Designing a nanobody against a Cytophaga DUF721 protein

The surface our nanobody covers is mostly helical, a patch of hydrophobic side chains bordered by lysines, an arginine and a glutamate. It belongs to a DUF721 domain-containing protein from Cytophaga. Every structure and binding effect here, however plausible, is computed rather than measured.

The target sequence is: MYNKPERDFKRKKDSLSIGDAIENWMDQLRVRGKYKETYIIQNWEKIMGTPIAKRTTNLYIRNKKLYIHLSSAPLKHELNQSKHKVVELLNKASGDKVLEDVIFL

The starting nanobody is: EVQLVESGGGLVQTGDSLRLSCAASGSTLSILAAAWFRQAPGKQRELVARVEIGEPPEYADFAKVRFTISRDTAKQTVYLQMSSLRPEDTAVYYCAVNLFGKEYWGQGTQVTVSS

Predicted structure:
Amino acid sequence: MYNKPERDFKRKKDSLSIGDAIENWMDQLRVRGKYKETYIIQNWEKIMGTPIAKRTTNLYIRNKKLYIHLSSAPLKHELNQSKHKVVELLNKASGDKVLEDVIFL
Amino acid sequence: EVQLVESGGGLVQTGDSLRLSCAASGSTLSILAAAWFRQAPGKQRELVARVEIGEPPEYADFAKVRFTISRDTAKQTVYLQMSSLRPEDTAVYYCAVNLFGKEYWGQGTQVTVSS
């Protein structure tokens, strides 16, 4: 379709890697995307640190937005002022542009 | 690329006060947790004080009355106000901060308290 259907003729030989883009089926891309979302959730404390993790009461992704329920109003206020940095940090940690936004509740 | 710079140490006399500062650069994210440690010659490093967003500060027993930790989030700076200093407070003082999942340490600032 666009310039990167994952089933290109030369994909393996050109080392277009995905970890990388080696996977070439729509099911593989869907599974990979879900894996990266799961990585963020399962590594929440490692990525964001203990002060945030111990105040996180619920965490889920919908439509490329991460919903973060926090038990601390001061923390929620501070993180809302840095939403774009949080998105950047989480995407970097997963190795992919998984998230478009974060919502603090 | 985050760097912590401690300052405010020096030589003072028993009974004096000092304010130590620890300024973070290279990040615009707030310091959510911070601590001060000290290490005297020949001794192990020990916690002096720590603070975390939304929690009251915690102090070692020797510091409870005489020292105060605080944060200025607008300046990305952590402070340790030390009063009634004694010769046994002589040490290198280090700040540490958690910026999200990473821990950063300063280079240390010398505090020397003479009789």
């Amino acid at each position: 379709m666009y310039n990167k259907p994952e089933r290109d003729f030369k994909r393996k030989k050109d080392s277009l890697s995905i970890g990388d883009a080696i996977e070439n089926w729509m099911d593989q891309l869907r599974v990979r995307g879900k894996y990266k979302e799961t990585y963020i959730i399962q590594n929440w404390e490692k990525i964001m640190g203990t002060p945030i993790a111990k105040r996180t009461t619920n965490l889920y992704i919908r439509n490329k937005k991460l919903y973060i329920h926090l038990s601390s109003a001061p923390l929620k206020h501070e993180l809302n002022q840095s939403k774009h940095k949080v998105v950047e940090l989480l995407n970097k940690a997963s190795g992919d542009k998984v998230l478009e936004d974060v919502i603090f509740l | 690329e985050v760097q912590l710079v401690e300052s405010g140490g020096g030589l003072v006399q028993t009974g004096d006060s000092l304010r130590l500062s620890c300024a973070a650069s290279g990040s615009t994210l707030s310091i959510l947790a911070a601590a001060w440690f000290r290490q005297a010659p020949g001794k192990q490093r020990e916690l002096v004080a720590r603070v975390e967003i939304g929690e009251p500060p915690e102090y070692a027993d020797f510091a409870k009355v005489r020292f105060t930790i605080s944060r200025d989030t607008a300046k990305q700076t952590v402070y340790l106000q030390m009063s009634s200093l004694r010769p046994e407070d002589t040490a290198v003082y280090y700040c540490a901060v958690n910026l999200f999942g990473k821990e950063y340490w300063g280079q240390g600032t010398q505090v020397t308290v003479s009789s």

Numbering runs sequentially along each chain, without an antibody scheme. Edits are always to the binder, and each design is compared with the baseline, the best so far.

We begin with E52T/F100T. In CDR2, E52 forms salt bridges with target K54 and R55; in CDR3, F100 nestles among target M48, I52, L79, V86 and L89. Is predicted binding preserved? No, it falls sharply, and no reliable pose emerges. Threonine offers neither the charge nor the large hydrophobic surface, so either loss could matter.

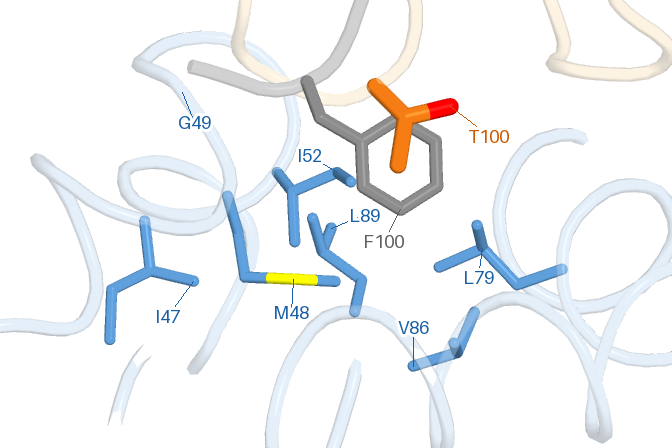
F100T overlaid on the earlier pose near target M48, I52 and L79, with the old side chain gray, the new one orange and the target blue. Only one of the repeated predictions is pictured each time, with dashes for its possible hydrogen bonds; the text follows the consensus of the predictions, so the two can differ.

Now take L32E/F100L/G101L. L32, in CDR1, rests against target I52 and L75, F100 occupies the hydrophobic patch, and G101 hydrogen-bonds backbone to backbone with target I47. Tighter, looser or the same? Looser, by prediction, with no dependable pose. Putting a charge against hydrophobic residues may contribute.

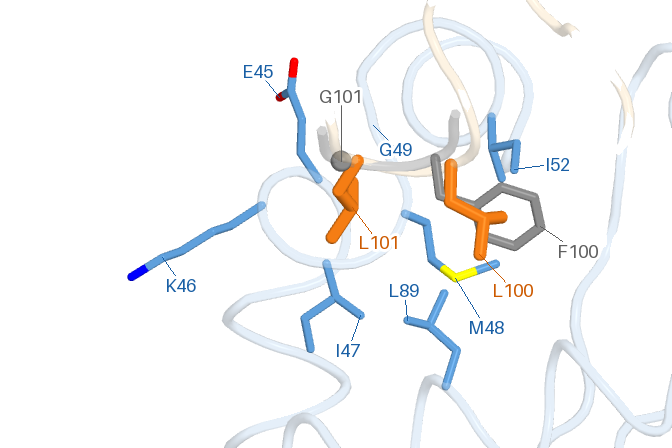
F100L/G101L overlaid on the earlier pose near target I47, M48 and I52.

Does E52V/G101I, replacing the salt-bridging glutamate and that glycine, leave affinity intact? Yes, computed affinity is about the same, and the baseline stays. The pose shifts: V52 leans on target R55, while I101 reaches target M48, I52, L79 and L89. New hydrophobic contact may offset the lost salt bridges.

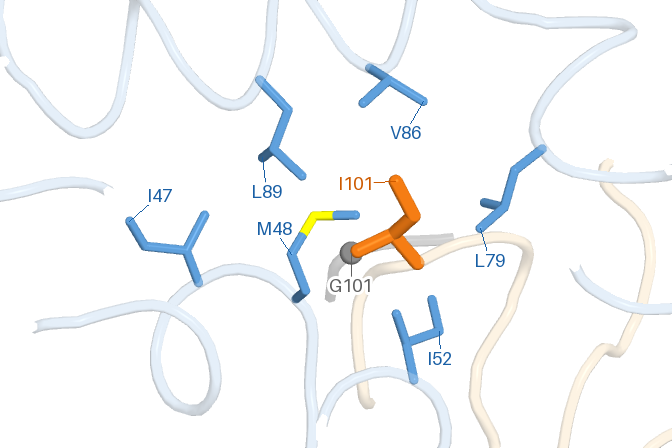
G101I near target M48, I52 and L79, with the old binder overlaid on the new pose.

In CDR1, S30 hydrogen-bonds to target E78. Is binding preserved in S30L/E52L/F100E, which also replaces the salt-bridging glutamate and the ring in the patch? No, predicted binding drops steeply, and the pose is uncertain. Burying a carboxylate in that patch would probably be costly.

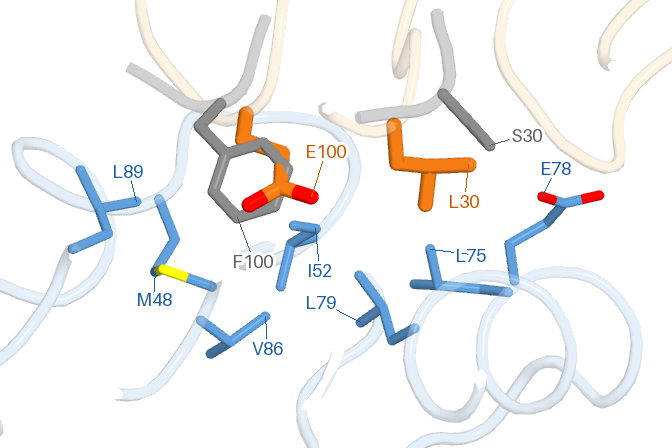
F100E/S30L overlaid on the earlier pose near target M48, E78 and L79.

Binder E55 makes its own salt bridge with target R55. What is your verdict on E55A? About the same in the model, so we keep the baseline. Alanine only grazes R55, suggesting that this bridge adds little while binder E52 remains.

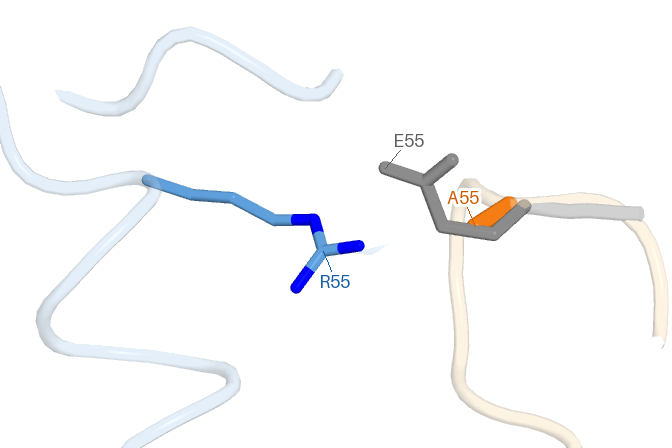
E55A beside target R55.

Consider T28Y/I53Y/F100W. T28 brushes target K85; I53 lies against target P74, L75 and E78, with a backbone hydrogen bond to R55; F100 sits in the patch. Is affinity intact? No, it is predicted to plunge, with no convincing pose. The larger rings may crowd the interface.

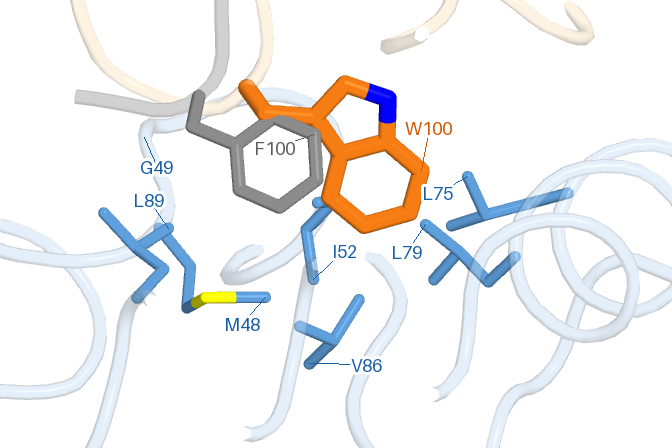
F100W overlaid on the earlier pose near target M48, I52 and L79.

S30H/G54D replaces the serine bonded to target E78 and a CDR2 glycine with no steady contact. Is binding preserved? Preserved and improved, the model says, and this becomes the baseline. H30 lies against target E78 and hydrogen-bonds to it and S82, while D54 hydrogen-bonds to target S72. Binder E55 and R71 gain salt bridges with target K54 and E78, respectively. Both edits plausibly extend the polar rim, so neither takes sole credit.

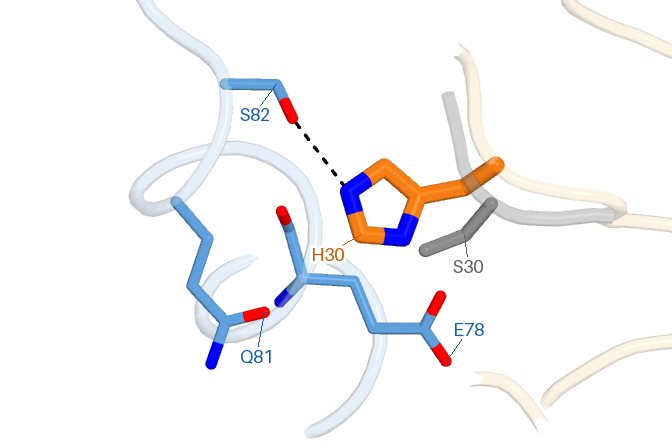
S30H near target E78, Q81 and S82.

D54Q/N98V changes that new partner of target S72 and a CDR3 asparagine resting on target P51. Tighter, looser or the same? Much looser, by prediction, without a trustworthy pose. Glutamine drops a charge near target R55 and valine is branched and nonpolar; either could be responsible.

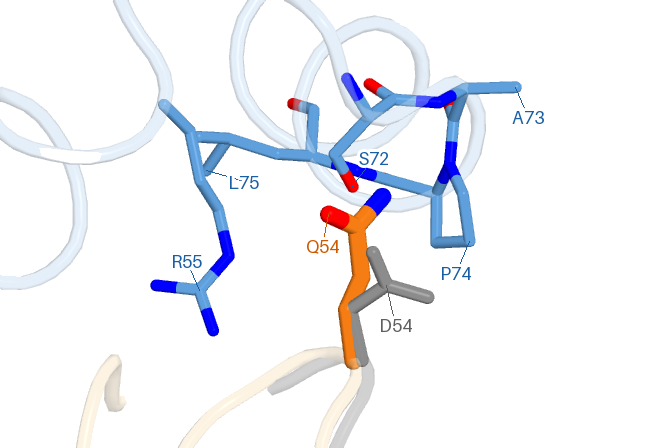
D54Q overlaid on the earlier pose near target R55, S72 and P74.

Here L32 touches target P51, I52 and L75, and G101 bonds to the backbone of target M48. Does L32W/G101L leave affinity intact? No, computed affinity falls heavily and the pose is unresolved. Tryptophan may be too bulky, though the leucine could share the blame.

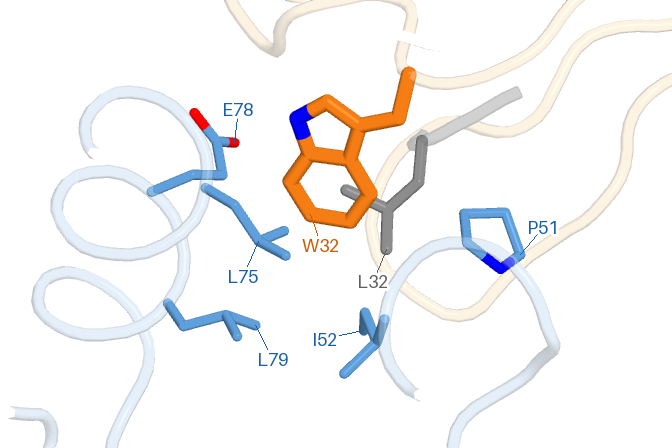
L32W near target P51, I52 and L75.

Is binding preserved in N98Y/F100T, which alters the contact with target P51 and the ring in the patch? No, predicted binding is far weaker, with no credible pose. As before, threonine probably leaves the patch underfilled, and the tyrosine's part is unclear.

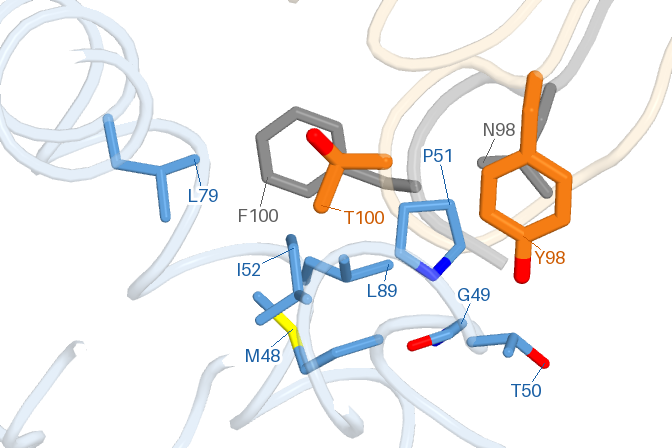
F100T/N98Y overlaid on the earlier pose near target M48, P51 and I52.

T28S/L29F/A33F changes CDR1 residues that make only glancing contact: T28 with target S82 and K85, L29 with K85, and A33 with P51. Your verdict? Tighter in the model, and we carry all three forward. F29 settles against target S82 and K85, and F33 against P51 and I52, while S28 still grazes K85. The rings likely fill spare room, outweighing the hydrogen bonds H30 loses to target S82 and the E78 backbone.

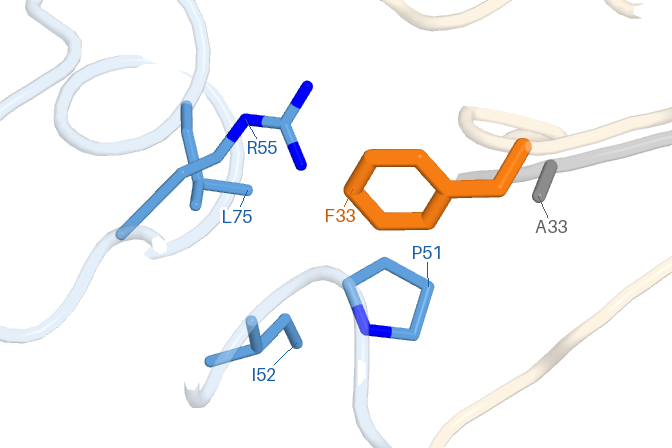
A33F near target P51, I52 and R55.

Does N98Q, lengthening the amide side chain on target P51, leave affinity intact? Predicted affinity actually increases, giving a new baseline. Q98 still touches P51, and binder G101 regains its backbone bond with target I47. The longer side chain may seat CDR3 better, though the contacts explain little more.

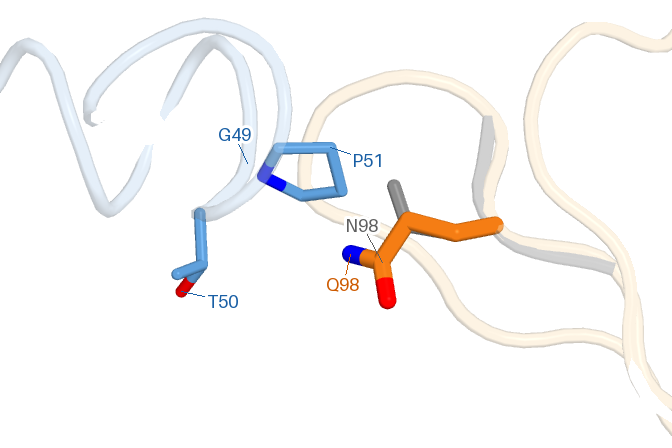
N98Q near target G49, T50 and P51.

H30Y/F33L/F100Q replaces the rings contacting target E78, the P51 and I52 pair, and the patch, respectively. Is binding preserved? No, it is predicted to weaken greatly, and no firm pose is found. A polar amide seems ill suited to the patch, but the other edits may also hurt.

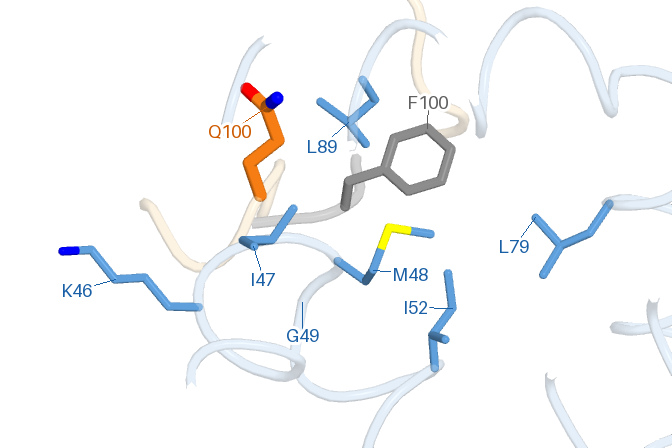
F100Q near target M48, I52 and L79.

F100 now touches target M48, I52, L79 and L89. With F100P alone, is binding tighter, looser or the same? Looser, by prediction. Proline keeps only the I52 contact, although binder F33 picks up target R55. This lone edit suggests that filling the patch matters, though proline also constrains the backbone.

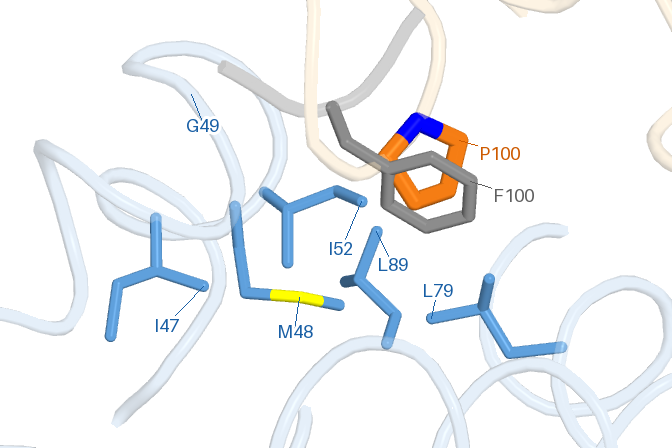
F100P near target M48, I52, L79 and L89.

Try F29S/H30Y/L32Y, where F29 lies on target S82 and K85, and H30 and L32 both meet target E78. Is affinity intact? No, computed affinity drops steeply. S29 has no steady contact, and Y30 touches E78 without the hydrogen bond. Y32 reaches target I52, L75 and L79, but binder F33 loses I52. The losses apparently outweigh the new packing.

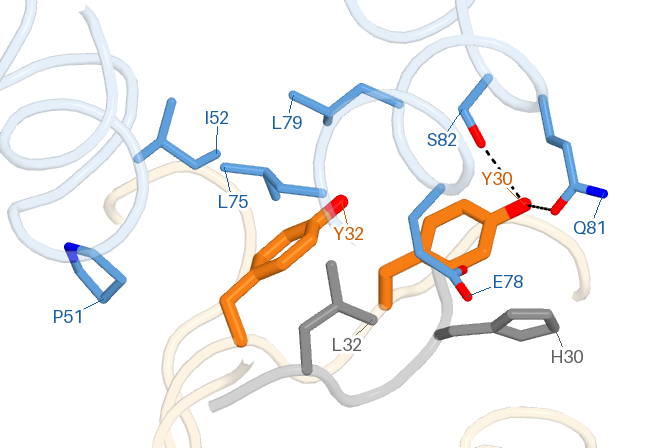
L32Y/H30Y near target I52, L75, E78 and L79.

In E52D/I53L/G101N, the old residues bridge target K54 and R55, cover target P74, L75 and E78, and bond to target I47, respectively. Is binding preserved? No, the model has it reduced. D52 bridges only R55, L53 loses E78, and N101 touches I47 while bonding to the target's K46 backbone. Shorter reach and altered branching may loosen CDR2.

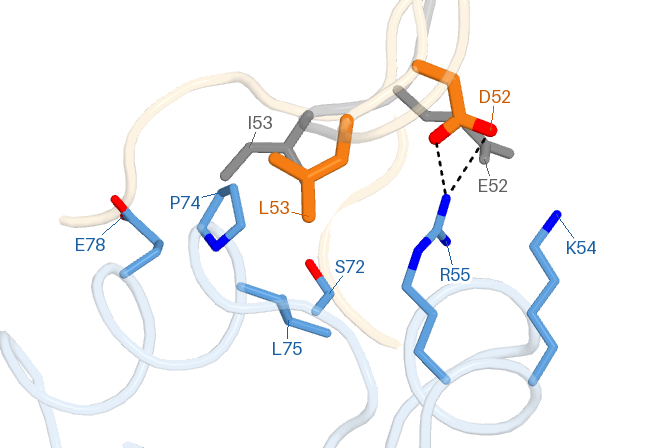
I53L/E52D near target K54, R55, P74 and E78.

E52Q/E55Y/G101M replaces both glutamates paired with target R55, and the glycine bonded to target I47. Your verdict? Looser, as predicted. Q52 hydrogen-bonds to R55, Y55 merely skims it, and M101 rests on I47 without the backbone bond. Losing both charges may cost more than losing one, and methionine misses the wider patch that isoleucine reached.

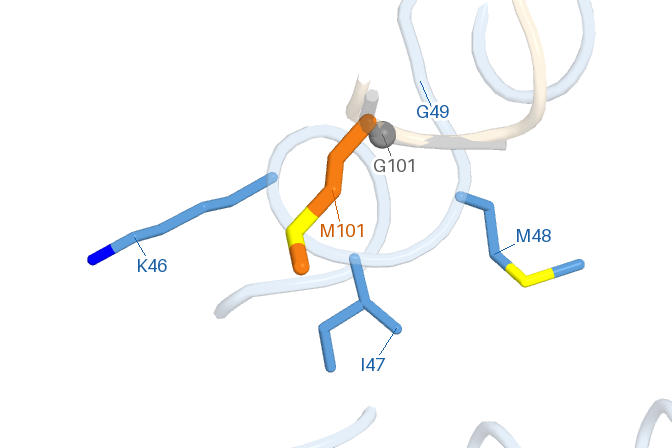
G101M near target K46, I47 and M48.

The best design overall carries T28S/L29F/S30H/A33F/G54D/N98Q. It is predicted to bind far better than the start, with moderate confidence in the modelled interface.

Its sequence is: EVQLVESGGGLVQTGDSLRLSCAASGSSFHILFAAWFRQAPGKQRELVARVEIDEPPEYADFAKVRFTISRDTAKQTVYLQMSSLRPEDTAVYYCAVQLFGKEYWGQGTQVTVSS

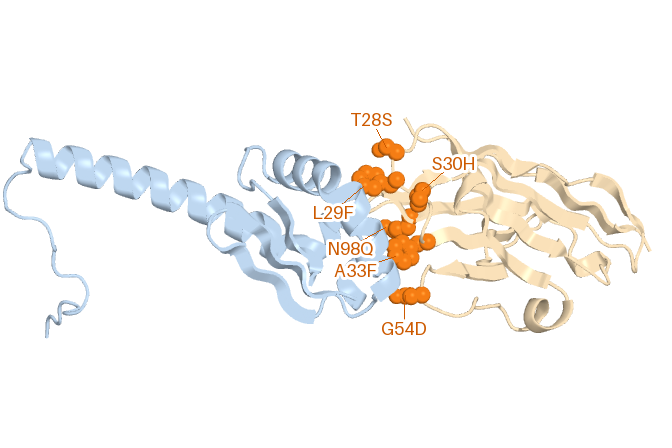
The final complex, target pale blue and binder pale orange, with side chains that differ from the start as orange spheres.

So what does this target want? The predictions favor phenylalanine at binder position 100, against target M48, I52, L79 and L89; every design replacing it fares worse, although only proline is tried alone. They favor Q98 on target P51 and, as a pair, rings at binder 29 and 33 covering target S82, K85, P51 and I52. Binder L32 and I53 are best kept aliphatic, and G101 supplies a backbone bond, though isoleucine is tolerated there alongside E52V.

At the rim, the predictions favor binder H30 bonding to target E78, with acidic binder E52 and D54 facing target K54, R55 and S72. Binder E55 appears dispensable in the starting design. Judging mostly from combined edits, they disfavor small or polar residues in the hydrophobic patch, bulky rings at binder 32 or 53, and removing the charges at binder 52 and 55 together.